The target is the hydrogen peroxide-inducible genes activator from Pseudomonadota.

Target sequence: MNWDDLHVLAVLQSEGSLAGAARSLGVNHATVSRRISALEESLGHKLVRRLARSTPLTDKGRKIAEIAMQMEEQAHRVERLAHAAQGTLSGRIRLTAPPVLVSELIIPALRELRATHPDLQIVLSANSHLASLDSGEADLAVRMVEPQGRQNIIRKIGSVAFGLYATSDVAKLPRNQWRFIAFDETLAHVPQQRWLEEFAGDRPLDLLTGDFHSQRAAAETGLGVALLPCVMAERCPNLSRVADEHPEPRPVWLVIHTDLKDSPAVRAVADILIQVIR

Starting minibinder: SDALYEMFEKSIKLFLKNIDDFSKPSEEDMKKQFDELLEEFKKDNDLTDEEIEAIEKFFEYMLEQYKEWKESQ

Modelled complex:
């Protein structure tokens, strides 16, 4: 039995079609179908039904796909524990974090890490998907939402403060004439956006963007007042804080898989994160 | 390792055998079969403590899936 064929079945379940699975795996439909057939022959069971317009999993196929996902998790766990047992300050560390923390805090701190641990390779992903730790795609995560999970070590390590920023020309306007830069509807639910909407009241939110880097650029251009992370805006010489009002700082959480608690490399990275995020 | 994947393969085949069994073996019967499978495999194969733990957790998951299967029938 080929491990890769089990993975193909799990992808087929997730994507819901041969076409979707083929795109996800970077292969053609015939390759997906052939690998599923090989798996069926190896196990002695039908795992899919090949219908005119679809290839649904059988009841057994769904169970085997779920089991395949758990098998992948256990194989990754063995690999993580083997790396931890080596006790070395070399190798690959996979870190995921929110984009603003990556750019403003984590990347600047990597100079110190490289100086003290030159043999570490850092794979840094600028997003915060919970599934990344469970799937073995990350060794550490930084989150701005309180994480959950029994297999993780979770520690609040600091917070991110926010303020209202603008250029001097915009700041000189009467506050009732202010116009705001904000998130679009994809982030309408986050606390910063809700706070800003309440603060603005009837005043317009003229430019809606999907990220803080776009909001910073718009504020620097003089398009309005933006609610920005202080660590980001303080590095912008043409922006200044224009109001005392601000939302509550957002807590920042460090998440480490328990299997990696004793890894010297993971601890070295964690210590720097704790130092710089505070 | 090759031994870890071979053990996973044997475990999946044992799971499938039990879901086909008209006598509907109990979860305790399946657990006993898994434990015996692992002990027999260890006679001819070197598994690290980490690999043994992973296999045992995999068994626990498969027992949960077997319970769900029986309830859905």
């Amino acid at each position: 039995m080929n491990w890769d064929d089990l993975h193909v079945l799990a992808v087929l379940q997730s994507e819901g079609s041969l076409a979707g699975a083929a795109r996800s795996l970077g292969v053609n439909h015939a390759t997906v179908s052939r690998r599923i057939s090989a798996l069926e022959e190896s196990l002695g069971h039908k795992l899919v039904r090949r219908l005119a317009r679809s290839t649904p999993l059988t009841d057994k196929g769904r169970k085997i796909a779920e089991i395949a996902m758990q098998m992948e998790e256990q194989a990754h766990r063995v690999e993580r524990l083997a790396h931890a047992a080596q006790g070395t300050l070399s190798g690959r560390i996979r870190l995921t974090a929110p984009p603003v923390l990556v750019s403003e805090l984590i990347i600047p701190a990597l100079r110190e890490l490289r100086a003290t641990h030159p043999d570490l390779q850092i794979v840094l992903s600028a997003n915060s998907h919970l599934a990344s730790l469970d799937s073995g795609e990350a060794d550490l995560a930084v989150r701005m939402v309180e994480p959950q999970g029994r297999q993780n070590i979770i520690r609040k390590i600091g917070s991110v403060a926010f303020g209202l920023y603008a250029t001097s020309d915009v700041a000189k306007l009467p506050r009732n004439q202010w116009r705001f830069i904000a998130f679009d509807e994809t982030l309408a639910h986050v606390p910063q956006q809700r706070w800003l909407e309440e603060f603005a009241g009837d005043r317009p939110l003229d430019l809606l963007t999907g990220d803080f880097h776009s909001q910073r650029a718009a504020a620097e251009t003089g398009l309005g007042v933006a609610l920005l992370p202080c660590v980001m805006a303080e590095r912008c010489p043409n922006l200044s804080r224009v109001a005392d009002e601000h939302p509550e700082p957002r807590p920042v959480w460090l998440v480490i898989h328990t299997d990696l608690k004793d890894s010297p490399a993971v601890r070295a990275v964690a210590d720097i994160l704790i130092q710089v995020i505070r | 390792s090759d031994a870890l994947y071979e053990m996973f393969e044997k475990s999946i085949k044992l799971f499938l055998k039990n879901i086909d069994d008209f006598s509907k073996p109990s979860e305790e019967d399946m657990k006993k079969q898994f434990d015996e499978l692992l002990e027999e495999f260890k006679k001819d194969n070197d598994l690290t403590d980490e690999e043994i733990e992973a296999i045992e957790k995999f068994f626990e998951y498969m027992l949960e899936q077997y319970k769900e299967w029986k309830e859905s029938q």

Every structure and binding outcome here comes from computation rather than experiment.

As a result of E9D, K57R and E68W, predicted affinity decreases from that of the starting design, our reference. The shorter Asp9 loses a hydrogen bond to the backbone of target Met1, Arg57 keeps a positive charge beside target Arg77, and Trp68 gives up a salt bridge with target Lys63. Poorer charge matching may be the cost.

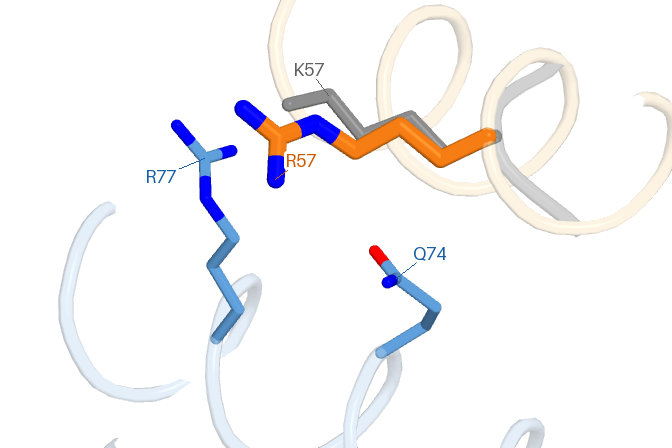
K57R near target Gln74 and Arg77, with the old side chain gray, the new one orange and target residues blue. Throughout, dashed lines are the polar contacts of just the one model drawn; the description keeps to bonds found in a majority of the models.

Against the target, the E51L and E53Q form is predicted to perform far worse than the reference. Leu51 reaches target Val78, Leu81 and Ala82, but neutral Gln53 cannot keep the salt bridge with Arg77. The binder's Phe58 and Met62 also leave target Ile67, so the new hydrophobic contacts seem to come at the expense of existing ones.

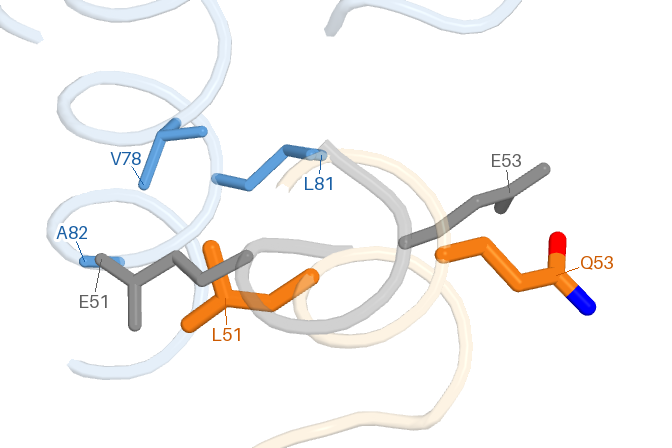
E51L and E53Q near target Val78, Leu81 and Ala82, with the old binder laid onto the new pose.

Together, E51R and W69F weaken modelled affinity for the target. Arg51 rests against target Val78, which the glutamate only grazed, and Phe69 meets the same target residues as the tryptophan: Asp59, Lys60 and Lys63. These contacts don't explain the decline.

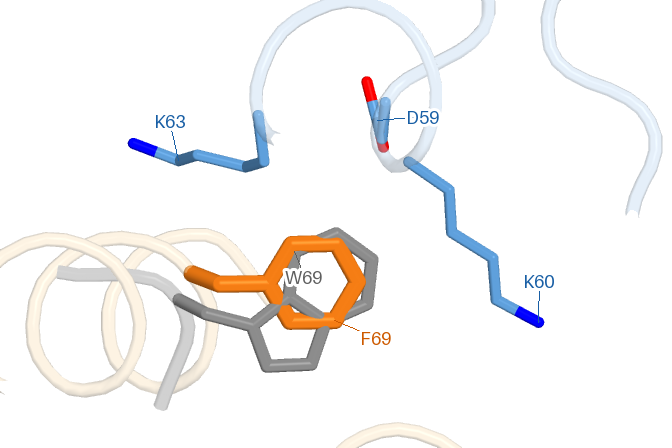
W69F beside target Asp59, Lys60 and Lys63.

For E9V, K32Q and K57N, the computation gives tighter binding, and this variant becomes the reference. Asn57 hydrogen-bonds to target Gln74 and removes a positive charge near Arg77, plausibly easing repulsion. Val9 keeps contact with target Met1 without the hydrogen bond, and binder Ile12 now reaches target Leu6. Position 32 stays off the interface. No mutation can take the credit alone.

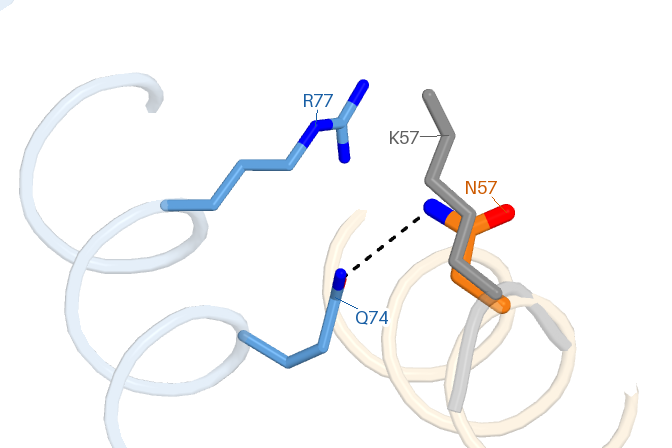
K57N with target Gln74 and Arg77.

With L4V and I19F, expected affinity falls. On the binder's first helix, Leu4 lay against target Val78, which the shorter valine apparently cannot reach. Phe19 meets target Lys60 as the isoleucine did, but the binder's Gln65 and Trp69 lose contacts on the third helix.

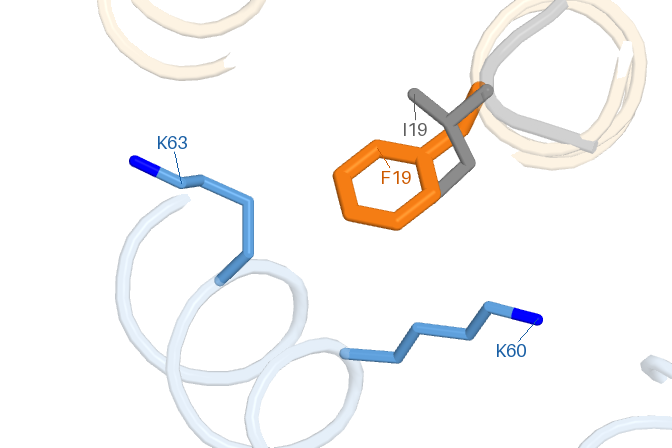
I19F near target Lys60 and Lys63.

The form carrying E53Q, A54G and Q65N is predicted to bind less well than the reference. The salt bridge to target Arg77 goes, Gly54 lacks the methyl group that sat against target Gln74, and Asn65 keeps its hydrogen bond to target Lys63 but no longer reaches Ile67. Glycine may also destabilize the helix.

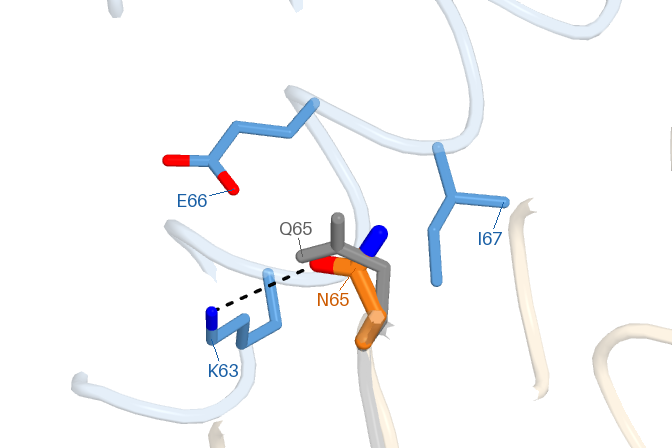
Q65N alongside target Lys63, Glu66 and Ile67.

L14I, K31Q and F58I leave predicted affinity about as it is, so the reference stays. Binder positions 14 and 31 have no lasting contact with the target. Ile58 keeps target Gln70 and Met71 while trading Ile67 for Gln74, and binder Ile12 gains target Ile64 and Met71, perhaps compensating for the lost ring.

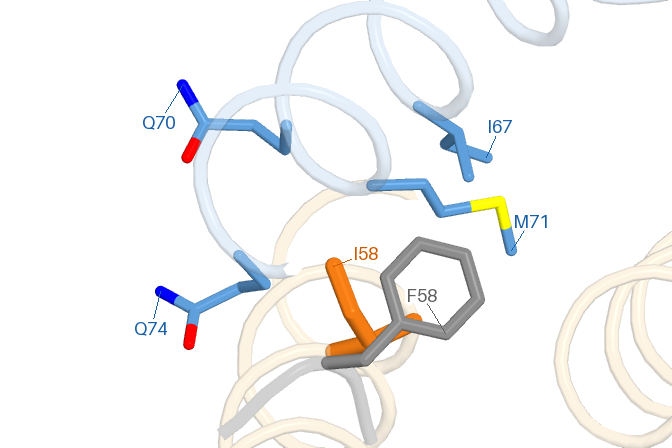
F58I among target Ile67, Gln70, Met71 and Gln74.

Weaker binding is computed for V9E with W69F. The restored Glu9 touches target Met1 without regaining its hydrogen bond, and binder Ile12 loses target Leu6. Phe69 contacts target Lys63 in place of Asp59 and Lys60. Both variants with W69F have declined, though neither tests it alone.

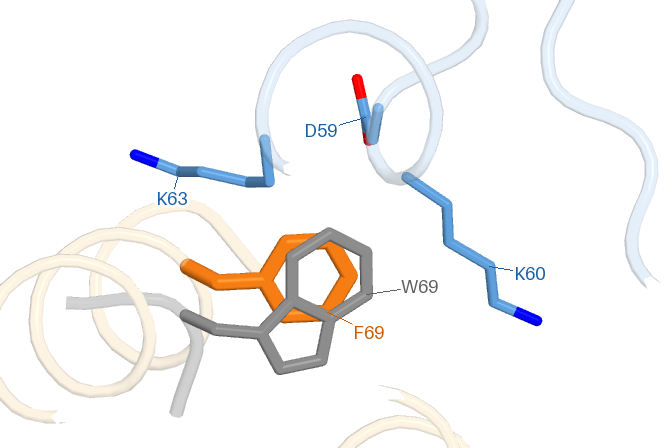
W69F with target Asp59, Lys60 and Lys63.

As a result of E50D and A54E, modelled affinity drops. Asp50 still touches target Leu81. Glu54, in the binder's third helix, hydrogen-bonds to target Gln74 and forms a salt bridge with Arg77, but binder Asn57 and Glu53 lose those same partners. The new side chain seems to displace its neighbors' interactions instead of adding to them.

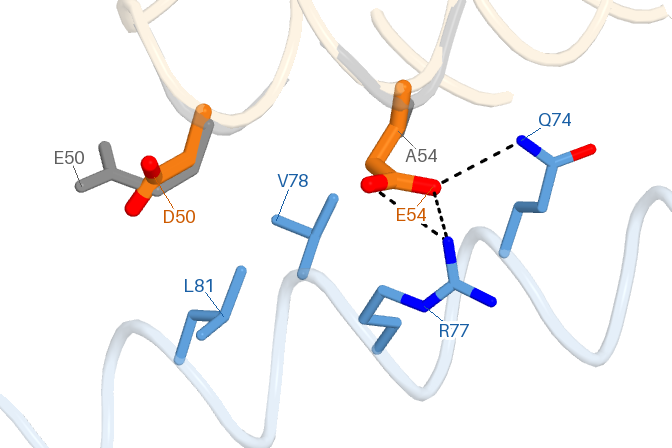
A54E and E50D facing target Gln74, Arg77, Val78 and Leu81.

The A3P, E51S and F58I form is predicted to perform on a par with the reference and is not carried forward. Pro3 sits off the interface, and Ser51 only brushes target Val78, which the glutamate rested on. Ile58 again swaps target Ile67 for Gln74 while binder Ile12 picks up Met71, suggesting that position 58 needn't be aromatic.

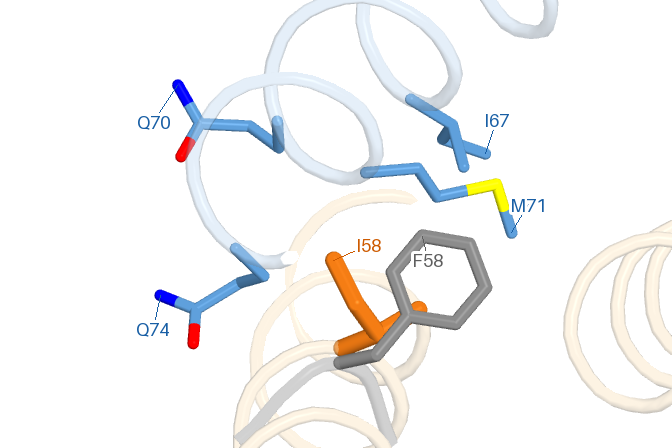
F58I next to target Ile67, Gln70, Met71 and Gln74.

K13E, F15Y and A54F sharply weaken predicted affinity. Glu13 contacts target Met1 instead of Leu43, and Tyr15 loses target Ile64. Bulky Phe54 lies across target Arg77, Val78 and Leu81, while the binder's Glu53 salt bridge, Asn57 hydrogen bond and Glu50 contact all disappear. Crowding at position 54 is a plausible cause.

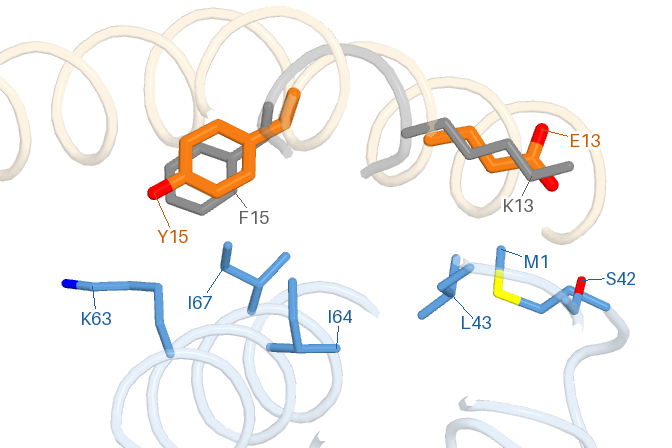
F15Y and K13E near target Met1, Ser42, Leu43, Lys63, Ile64 and Ile67.

For F8L, F15A and A54E, computed binding is much weaker, and the binder finds no reliable placement. In the reference, Phe8 covers target Met71, Phe15 meets target Lys63, Ile64 and Ile67, and Ala54 sits against target Gln74. Removing both rings probably strips away too much hydrophobic surface, though there are no new contacts to confirm this.

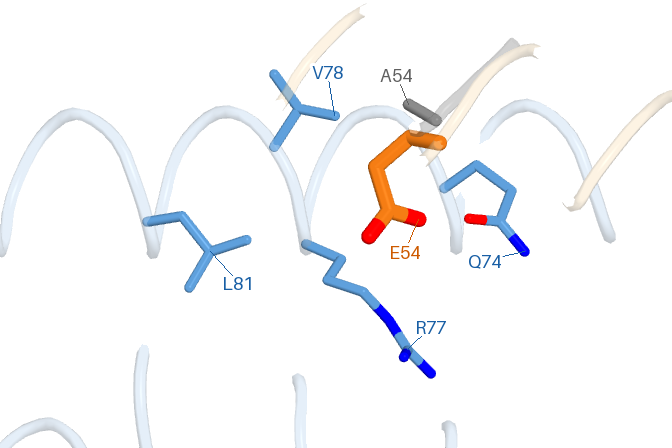
A54E with target Gln74, Arg77, Val78 and Leu81.

With A54K and Q65W, expected affinity falls steeply, and how the binder sits is again uncertain. Lysine at 54 would bring bulk and positive charge near target Arg77. Tryptophan at 65 would put a large ring where glutamine hydrogen-bonds to target Lys63. Either could disrupt the fit.

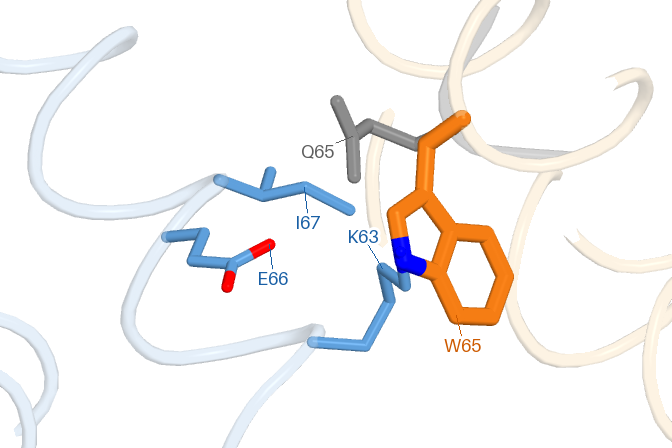
Q65W near target Lys63, Glu66 and Ile67, with the variant laid onto the earlier design's pose.

Against the target, the V9F, K13I and E53Y form is predicted to roughly match the reference, which is kept. Phe9 extends beyond target Met1 to Trp3, Leu6 and Leu43, while Ile13 only skims Leu43. Tyr53 gives up the salt bridge to target Arg77, and binder Asn57 loses target Gln74. Hydrophobic gains on the first helix may offset polar losses on the third.

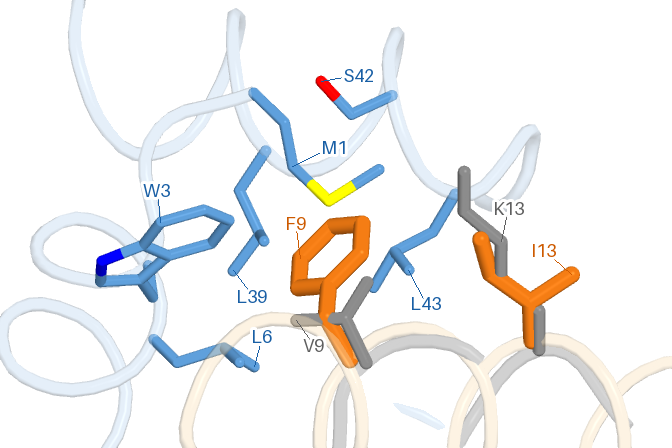
V9F and K13I among target Met1, Trp3, Leu6, Leu39, Ser42 and Leu43.

I12L and K13E improve modelled affinity, making this variant the new reference. Leu12 keeps target Leu6 and Ile67 and adds Met1 and Met71, while Glu13 shifts from target Leu43 to Met1. The binder's Phe15 and Leu16 lose some contacts. Leucine's different branching may fit this hydrophobic patch better, although the mutations are not separated here.

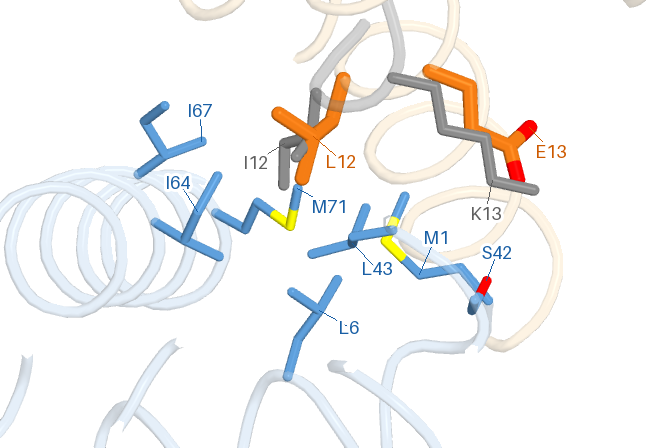
I12L and K13E with target Met1, Leu6, Ser42, Leu43, Ile64, Ile67 and Met71.

Far weaker binding is computed for V9I, E13Y and F58Y. Tyr13 adds target Leu43 and a hydrogen bond to the Ser42 backbone. However, Ile9 loses valine's contacts with target Asn2 and Trp3, Tyr58 keeps only target Met71, and binder Leu12 loses Met1, Ile67 and Met71. The added bulk may unseat the central packing.

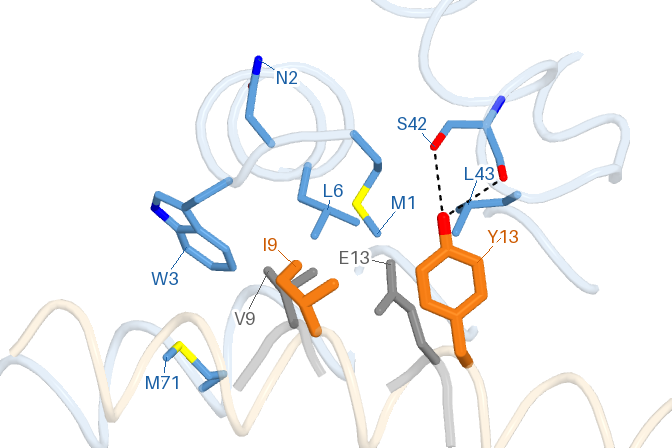
V9I and E13Y near target Met1, Asn2, Trp3, Leu6, Ser42, Leu43 and Met71.

As a result of Y5K and L16K, predicted affinity decreases sharply. Binder Tyr5 spanned target Trp3, Met71 and Ala75, whereas lysine retains only Trp3. Lys16 leans on target Leu43, which the leucine touched lightly, and binder Leu12 loses target Met71. Flexible, charged side chains probably suit this oily surface poorly.

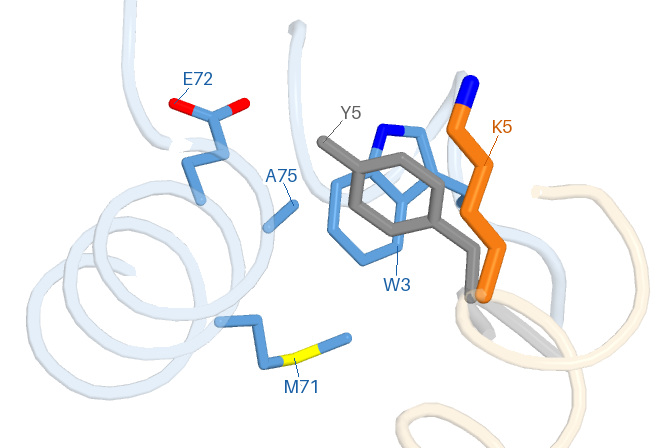
Y5K beside target Trp3, Met71, Glu72 and Ala75.

The best design overall carries E9V, I12L, K13E, K32Q and K57N. It has a confidently modelled interface and is predicted to bind more tightly than the starting design.

Final sequence: SDALYEMFVKSLELFLKNIDDFSKPSEEDMKQQFDELLEEFKKDNDLTDEEIEAIENFFEYMLEQYKEWKESQ

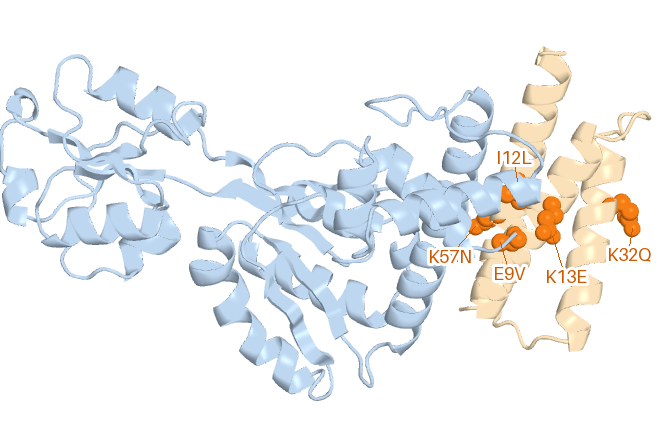
The whole final complex, with the target pale blue, the binder pale orange and side chains that differ from the start as orange spheres.

For this target, the predictions favor broad hydrophobic coverage from the binder's first and third helices. On the first, that means leucine at 4 against target Ala75 and Val78, aromatic rings at 5 and 8 over Met71, a nonpolar residue at 9 by Met1 and Trp3, and leucine at 12 linking Met1, Leu6, Ile67 and Met71. On the third, binder Phe58, Tyr61 and Met62 cover target Ile67, with isoleucine tolerated at 58.

Around target Gln74 and Arg77, the predictions favor a neutral hydrogen-bonding residue at binder position 57, alanine at 54, and glutamate at 53 unless gains elsewhere replace its salt bridge. They discourage positive charge near target Arg77, bulk at binder position 54, lysines on the hydrophobic face, and trimming the binder's Leu4, Phe8, Phe15 or Trp69. Since every mutation came with others, these preferences are inferences, but they suggest checking what a new contact costs its neighbors.